# Mutational analysis of a nanobody designed against a Bacteroidota response regulator

Target, a response regulator from Bacteroidota: MKKIAVLDDDLVVLEILEVALGNLYEVKLFDHPNKLISYLDNELPDLIVMDYLLHEKNGDLISKQIKENPVTNHIPIIMFSASILKPEIIENSKCDAYIAKPFDLAELENTIAHHLQNHS

Starting nanobody (numbered sequentially along the chain): QVQLQESGGGLVQAGGSLRLSCAASGRTSSLMMVGWFRQAPGKEREFVATIISILDKIYYTDSVKGRFTISRDNAKNTVYLQMNSLKPDDTAVYYCAATEAYYKDPTRPEFYSYWGQGTQVTVSS

Predicted starting complex, target first:
Amino acid sequence: MKKIAVLDDDLVVLEILEVALGNLYEVKLFDHPNKLISYLDNELPDLIVMDYLLHEKNGDLISKQIKENPVTNHIPIIMFSASILKPEIIENSKCDAYIAKPFDLAELENTIAHHLQNHS
Amino acid sequence: QVQLQESGGGLVQAGGSLRLSCAASGRTSSLMMVGWFRQAPGKEREFVATIISILDKIYYTDSVKGRFTISRDNAKNTVYLQMNSLKPDDTAVYYCAATEAYYKDPTRPEFYSYWGQGTQVTVSS
């Protein structure tokens, strides 16, 4: 079963995504970027879904950090945000996809499925 | 939802030009990528060109670079594909495609949620 790591400081969003994705995937939830980074030192998920607005660091910087590390740079990253991001933020994050909030759960599920098809 | 309508296809001699139009209607302000795919008989649908609206960037497949130009008119919610120096190998049904998400790899048809019905382009030798 494919593993999805979800990073969002909004616990309601984490619960919604666990319910929506948990029937198809093993879902690991993180409410702080430091917990995700520590997890990546020990385990590699098949895909990461992360929010842009996080308390101490924005998700674009976390995404860039993961993509610049040779151990984790293969992991697809889907970023989402309630605000429209500037082009340079999206580009510098090196994310594989970006979806605006509020988002259609079906669109998120399709995006996840298509990025997992080529990463077994 | 979003609806896409292609126009401008037809029959043209090799070396000629055509301009395709893709008119978008519905919730078009949410679209982040709009582009063109084509499908020749017996072949898979292939990427031609895309505008990544959120980044204001354009991508082309190698076989059309320098010959095709994608552009947009935001006031009309219309994307154009200007096709110059057409070759018989460009003969295909051309499809407009769009999505409400950004994808770093814009060339995969499975990333596009909205599709037009297609317009035939036939290039005679």

All structures and binding outcomes described here were predicted computationally rather than measured.

## 1. Tyr103His and Lys104Arg

For binding to the target, mutating nanobody tyrosine 103 to histidine and lysine 104 to arginine was predicted to be beneficial. Within CDR3, His103 hydrogen-bonded to target His115, whereas tyrosine had rested against target Ala97, Thr111 and His115 and bonded to Thr111.

Arg104 hydrogen-bonded to the target backbone at Ile90 and Cys95 instead of Lys94, and lay along Lys94 and Asp96. The backbone pairing with target Asp96 survived, while lysine's salt bridge to it and proximity to positively charged target Lys67 disappeared. Arginine's multiple hydrogen-bond donors may suit this backbone, although neither mutation was tested alone. Both entered the parent sequence.

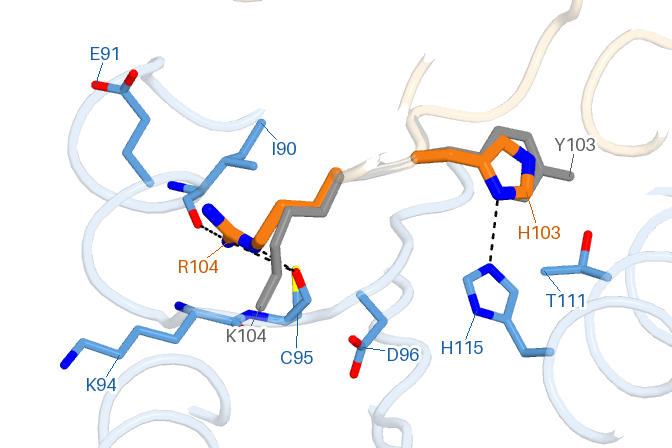
Lys104Arg and Tyr103His (old side chains gray, new orange), with target residues including Ile90, Cys95, Asp96 and His115 (blue). Dashes in these pictures mark polar contacts in a single prediction; some don't hold up in repeat predictions, and the text doesn't count them.

## 2. Tyr102Phe and Phe111Leu

Owing to the mutation of tyrosine 102 to phenylalanine and phenylalanine 111 to leucine, both in CDR3, the modelled complex weakened greatly. Phe102 preserved the packing against target Ile90, Ala97 and Tyr98 and the backbone bond to Tyr98. Leu111 reached only target His114, whereas the ring had also covered His115. That loss was a plausible cause, although the missing tyrosine hydroxyl could have contributed. Neither mutation was kept.

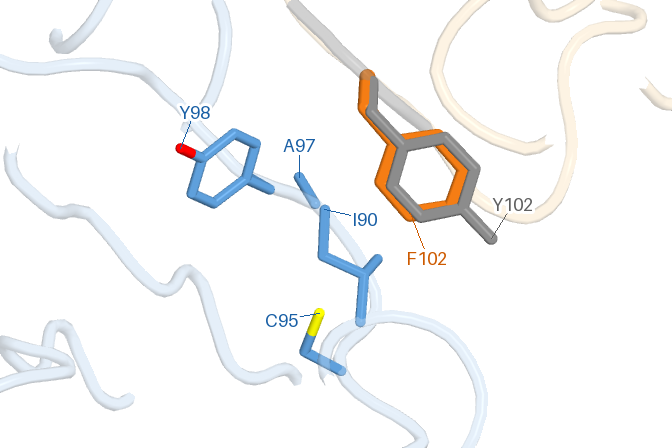
Tyr102Phe with target Ile90, Cys95, Ala97 and Tyr98.

## 3. Val34Ile and Phe111Tyr

With valine 34 changed to isoleucine and phenylalanine 111 to tyrosine, predicted binding appeared enhanced. Position 34, in CDR1, made no persistent target contact before or after. Tyr111 remained against target His114 and His115 and added a hydrogen bond to target Asn118, which nanobody Arg108 now also touched. A ring with a polar tip probably suited this helical patch, though an indirect effect of Ile34 remained possible. Both mutations joined the parent sequence.

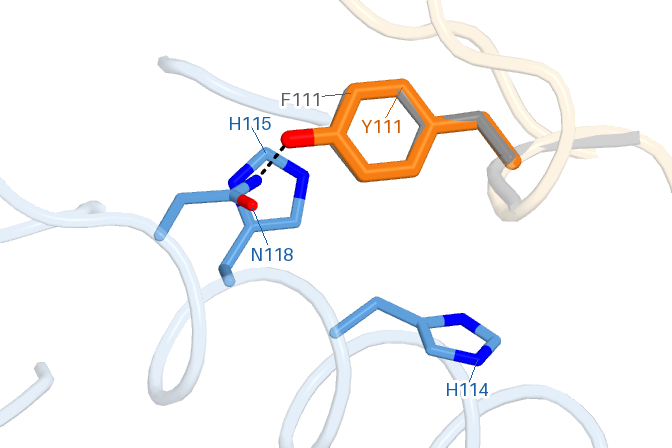
Phe111Tyr with target His114, His115 and Asn118.

## 4. Tyr102Arg

Mutating tyrosine 102 to arginine sharply lowered the nanobody's predicted affinity. Tyrosine had contacted target Ile90 and Tyr98 and paired with the Tyr98 backbone, but the variant could not be placed reliably on the target. A flexible, charged side chain was probably a poor substitute for a ring on this largely nonpolar surface. Tyr102 was retained.

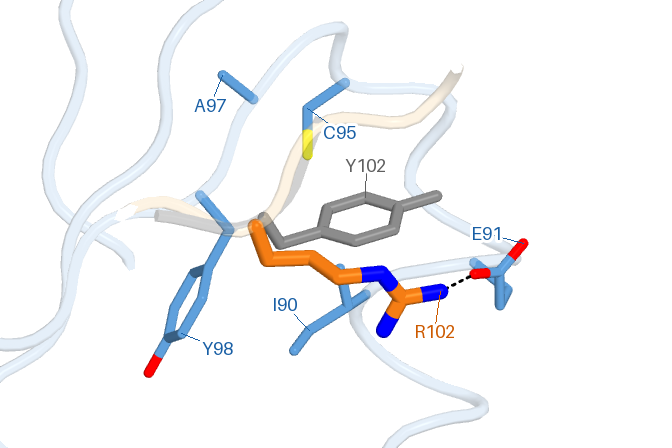
Tyr102Arg with target Ile90, Glu91, Ala97 and Tyr98.

## 5. Arg104His

For predicted binding, changing arginine 104 to histidine was strongly detrimental. Arginine had bonded to the target backbone at Ile90, Glu91 and Cys95, besides contacting Lys94 and Asp96. The variant adopted a different pose, in which His104 only grazed target Asp10. Histidine was presumably too short to reproduce arginine's network, and the mutation was discarded.

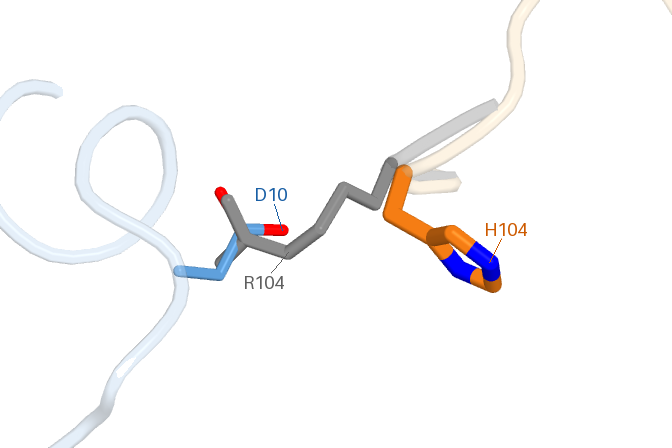
Arg104His with target Asp10, the parent superimposed on the variant's pose.

## 6. Tyr102Phe and Glu110Thr

On mutation of tyrosine 102 to phenylalanine and glutamate 110 to threonine, the computed complex weakened. Phe102 kept tyrosine's contacts and added target Ala97, while Thr110 preserved the packing and backbone hydrogen bond with target His114. These local contacts did not explain the decline, although nanobody Arg104 lost its bond to the target Glu91 backbone. The parent sequence was unchanged.

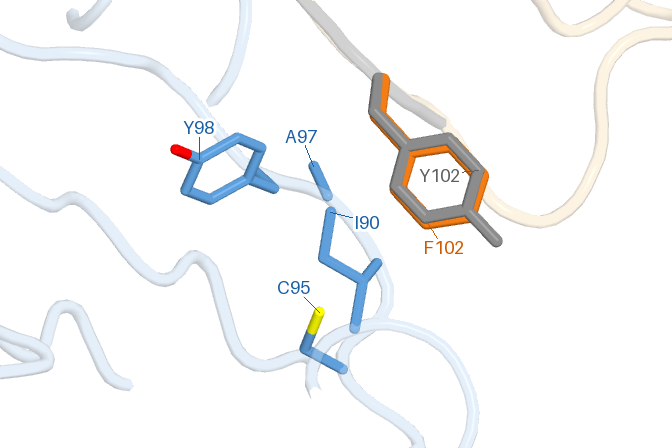
Tyr102Phe alongside target Ile90, Cys95, Ala97 and Tyr98.

## 7. Ile54Leu and Thr99Asp

With isoleucine 54 changed to leucine and threonine 99 to aspartate, modelled binding appeared much diminished. Leu54, in CDR2, kept target Ile90 and also reached Tyr98. Asp99, in CDR3, lost threonine's marginal contact with target Glu107. Elsewhere, nanobody Tyr111 gained packing against target Asn118, and nanobody Glu110 lost packing against target His114. Repulsion between Asp99 and target Glu107 was plausible, but the mutations' effects could not be separated. Neither was carried forward.

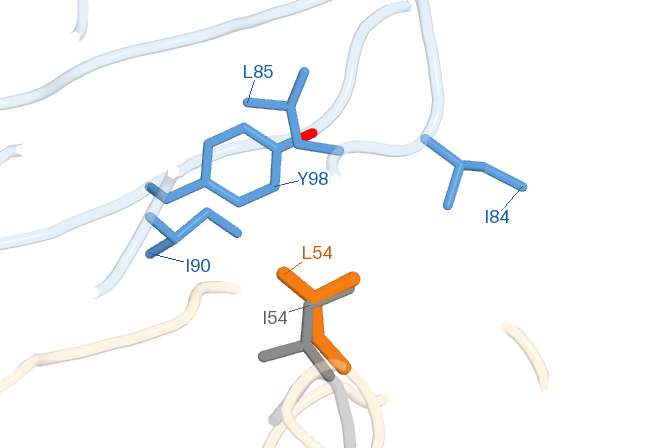
Ile54Leu with target Ile84, Leu85, Ile90 and Tyr98.

## 8. Met32Glu

Changing methionine 32 to glutamate greatly reduced the expected affinity. This CDR1 methionine had leaned on target Tyr98, whereas glutamate found no lasting partner. A new hydrogen bond from nanobody Thr99 to target Glu107 and packing of nanobody His103 against target Thr111 did not compensate. The target's ring seemed to favor a nonpolar neighbor, and Met32 was kept.

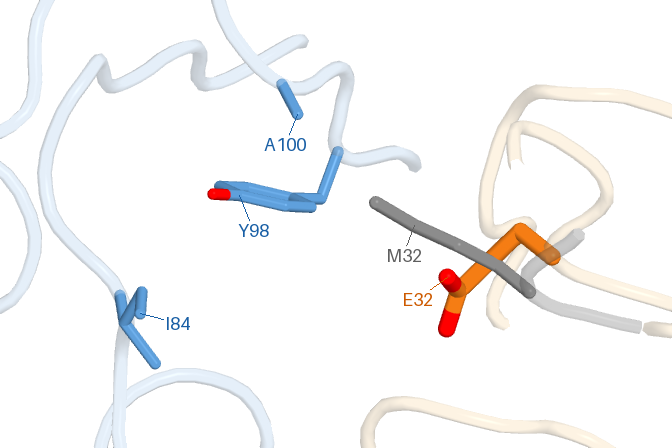
Met32Glu with target Ile84, Tyr98 and Ala100.

## 9. Arg104Phe

For binding to the target, mutating arginine 104 to phenylalanine was predicted to be highly detrimental. Arginine had engaged the target's Lys94–Asp96 loop and preceding helix, whereas the variant had no dependable binding mode. Phenylalanine cannot donate side-chain hydrogen bonds, and its rigid ring, like histidine's, may have fitted poorly. The parent sequence kept Arg104.

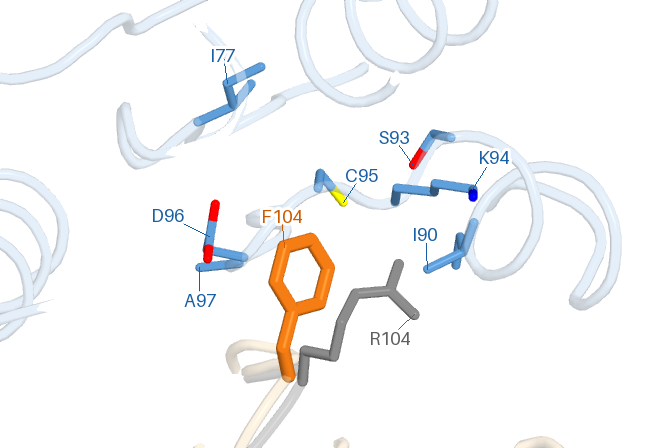
Arg104Phe, superimposed on the parent's pose, with target residues including Ile90, Lys94, Cys95 and Asp96.

## 10. Ile54Met

Owing to the change of isoleucine 54 to methionine, the predicted complex weakened markedly. Like leucine, methionine kept target Ile90 and added Tyr98, but here nanobody Arg104 lost its bond to the target Glu91 backbone. These small differences did not account for so large an effect. Isoleucine's β-branched shape, absent from both replacements, may have mattered, and it was retained.

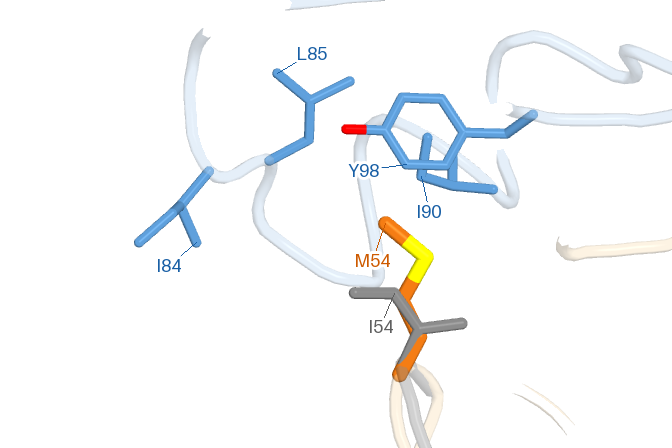
Ile54Met with target Ile84, Leu85, Ile90 and Tyr98.

## 11. Ala101Val

With alanine 101 mutated to valine, computed binding appeared enhanced. This CDR3 alanine had only brushed target Tyr98, Ile99 and Glu107, whereas valine settled against Ile99 and Glu107. Its two extra methyl groups probably filled spare room between a target strand and helix. Val101 was incorporated into the parent sequence.

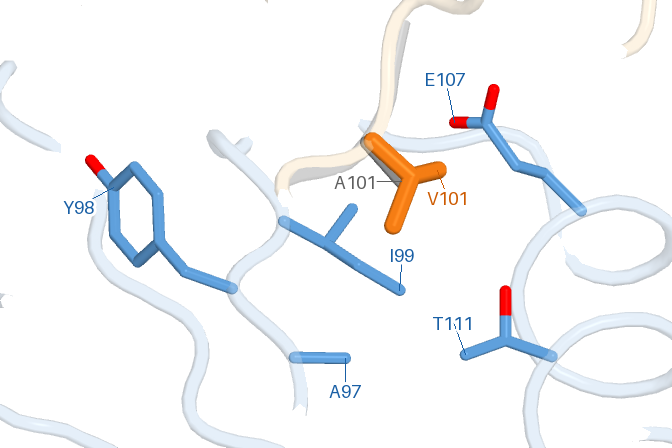
Ala101Val with target residues including Tyr98, Ile99 and Glu107.

## 12. Arg104Val

Mutating arginine 104 to valine lowered the predicted affinity. Valine preserved the packing and backbone pairing with target Asp96, but lost contact with target Lys94 and the bonds to the Ile90, Glu91 and Cys95 backbone. The penalty was milder than with either ring, perhaps because the Asp96 pairing survived. The mutation was not adopted.

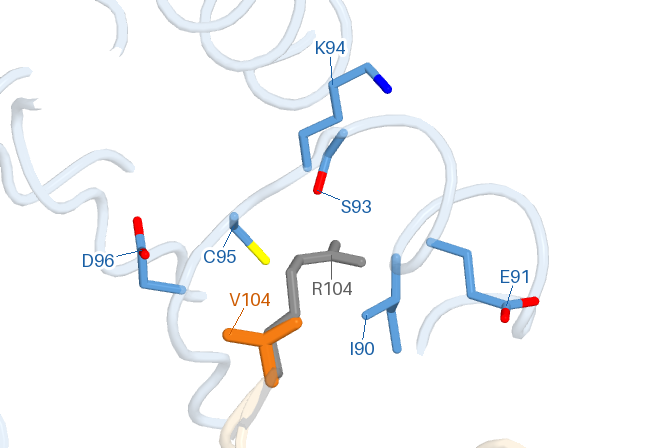
Arg104Val with target residues including Ile90, Glu91, Cys95 and Asp96.

## 13. His103Gln and Arg104Gly

For modelled binding, changing histidine 103 to glutamine and arginine 104 to glycine was severely detrimental. The parent had bonded to target His115 through His103 and to the target backbone through Arg104, but no reliable arrangement emerged for the variant. Glycine removed arginine's donors and may have loosened CDR3, while glutamine's contribution remained unknown. Both mutations were dropped.

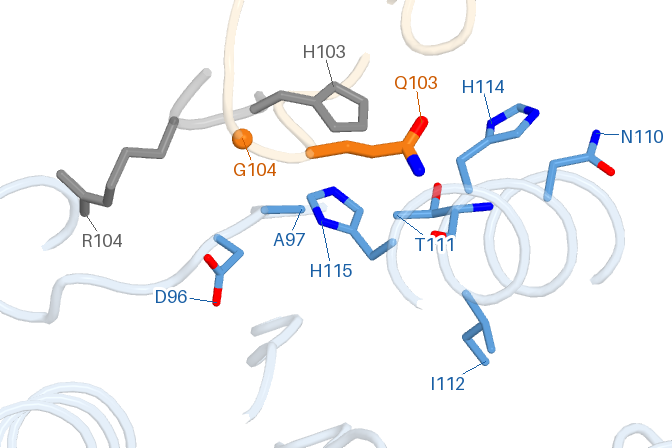
Arg104Gly and His103Gln, superimposed on the parent's pose, with target residues including Asp96, Thr111 and His115.

## 14. Val101Ile and Tyr102Glu

Following mutation of valine 101 to isoleucine and tyrosine 102 to glutamate, the complex was predicted to weaken drastically. In the parent, Val101 had contacted target Ile99 and Glu107, and Tyr102 had covered target Ile90, Ala97 and Tyr98. The variant's placement was uncertain. As with Arg102, charge on this nonpolar patch was a likely cause, though crowding by Ile101 could not be excluded. The parent sequence stood.

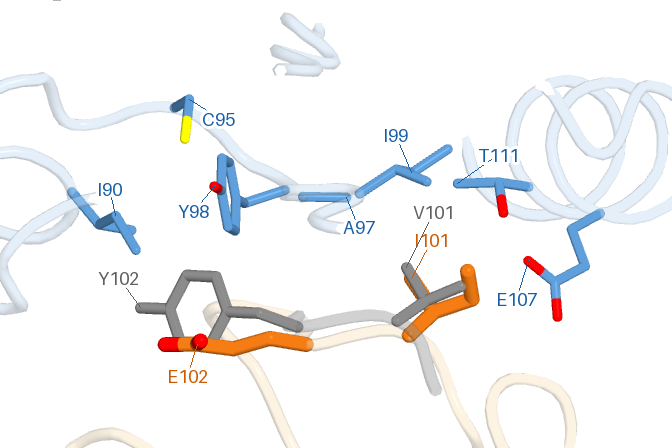
Val101Ile and Tyr102Glu with target residues including Ile90, Tyr98, Ile99 and Glu107.

## 15. Arg104Lys and Tyr111Trp

With arginine 104 returned to lysine and tyrosine 111 changed to tryptophan, predicted binding appeared diminished. Lysine kept the contacts with target Asp96, but bonded to the target backbone at Lys94 in place of Ile90, Glu91 and Cys95. Tryptophan still covered target His114 and His115, without tyrosine's hydrogen bonds to His115 and Asn118. Charge and aromaticity were thus conserved, and the lost bonds at either site could have been responsible. Neither mutation was retained.

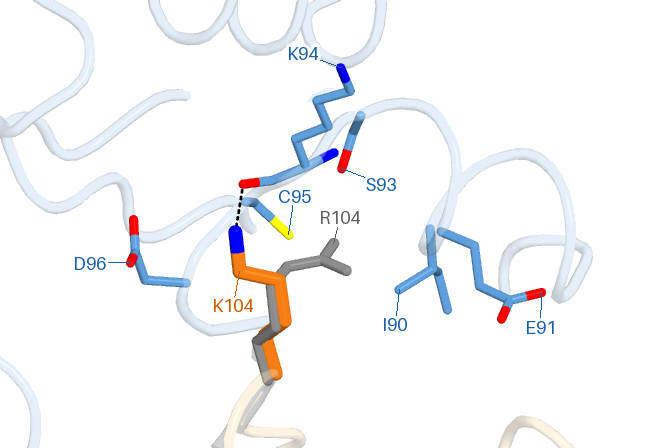
Arg104Lys with target residues including Ile90, Glu91, Lys94 and Asp96.

## 16. Lys57Tyr and Tyr102Val

Mutating lysine 57 to tyrosine and tyrosine 102 to valine greatly lowered the computed affinity. In CDR2, Tyr57 replaced the salt bridge to target Glu91 with a hydrogen bond and packing. Val102 kept its contacts with target Tyr98 but no longer reached Ile90 or Ala97. Nanobody Met32 and Leu55 also lost their packing against target Tyr98 and Glu91, respectively. Losing the charge pair, the ring or both may have loosened the interface, and the variant was set aside.

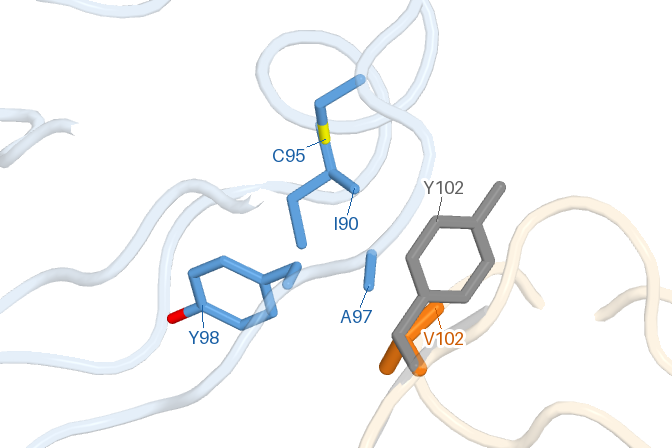
Tyr102Val with target Ile90, Cys95, Ala97 and Tyr98.

## Final design and target preferences

The best design was variant 11, carrying Ile34, Val101, His103, Arg104 and Tyr111. Its interface was modelled confidently, and it was predicted to bind far better than the starting nanobody.

Final sequence: QVQLQESGGGLVQAGGSLRLSCAASGRTSSLMMIGWFRQAPGKEREFVATIISILDKIYYTDSVKGRFTISRDNAKNTVYLQMNSLKPDDTAVYYCAATEVYHRDPTRPEYYSYWGQGTQVTVSS

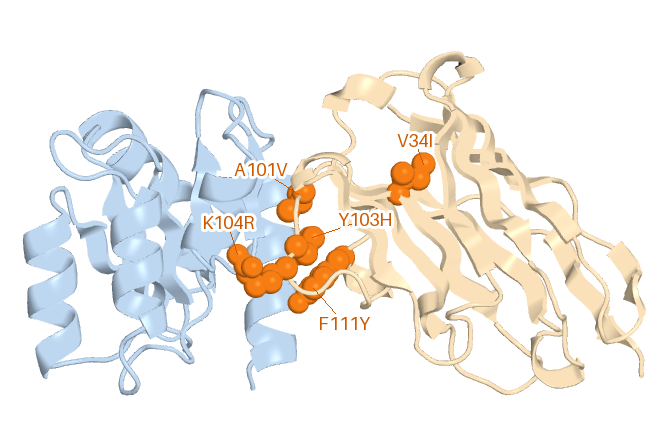
The final complex, with the target pale blue, the nanobody pale orange and side chains differing from the start as orange spheres.

The predictions favored a CDR3 that paired its backbone with target Asp96 and Tyr98, with a compact hydrophobic valine at 101, tyrosine on the nonpolar patch at 102, and arginine at 104 to reach the target backbone. They also favored designs with hydrogen-bonding rings, His103 and Tyr111, against the target helix bearing His115 and Asn118, although neither was tested alone. Supporting contacts came from nonpolar Met32 against target Tyr98, Ile54 and Leu55 around target Ile90, and positively charged Lys57 opposite target Glu91.

The predictions argued against glutamate at nanobody position 32, methionine at 54, charge at 102 and every tested replacement of Arg104. Even conservative changes at 54 and 102 appeared only in poorer variants, so a similar side chain or an added contact was no assurance of better predicted binding.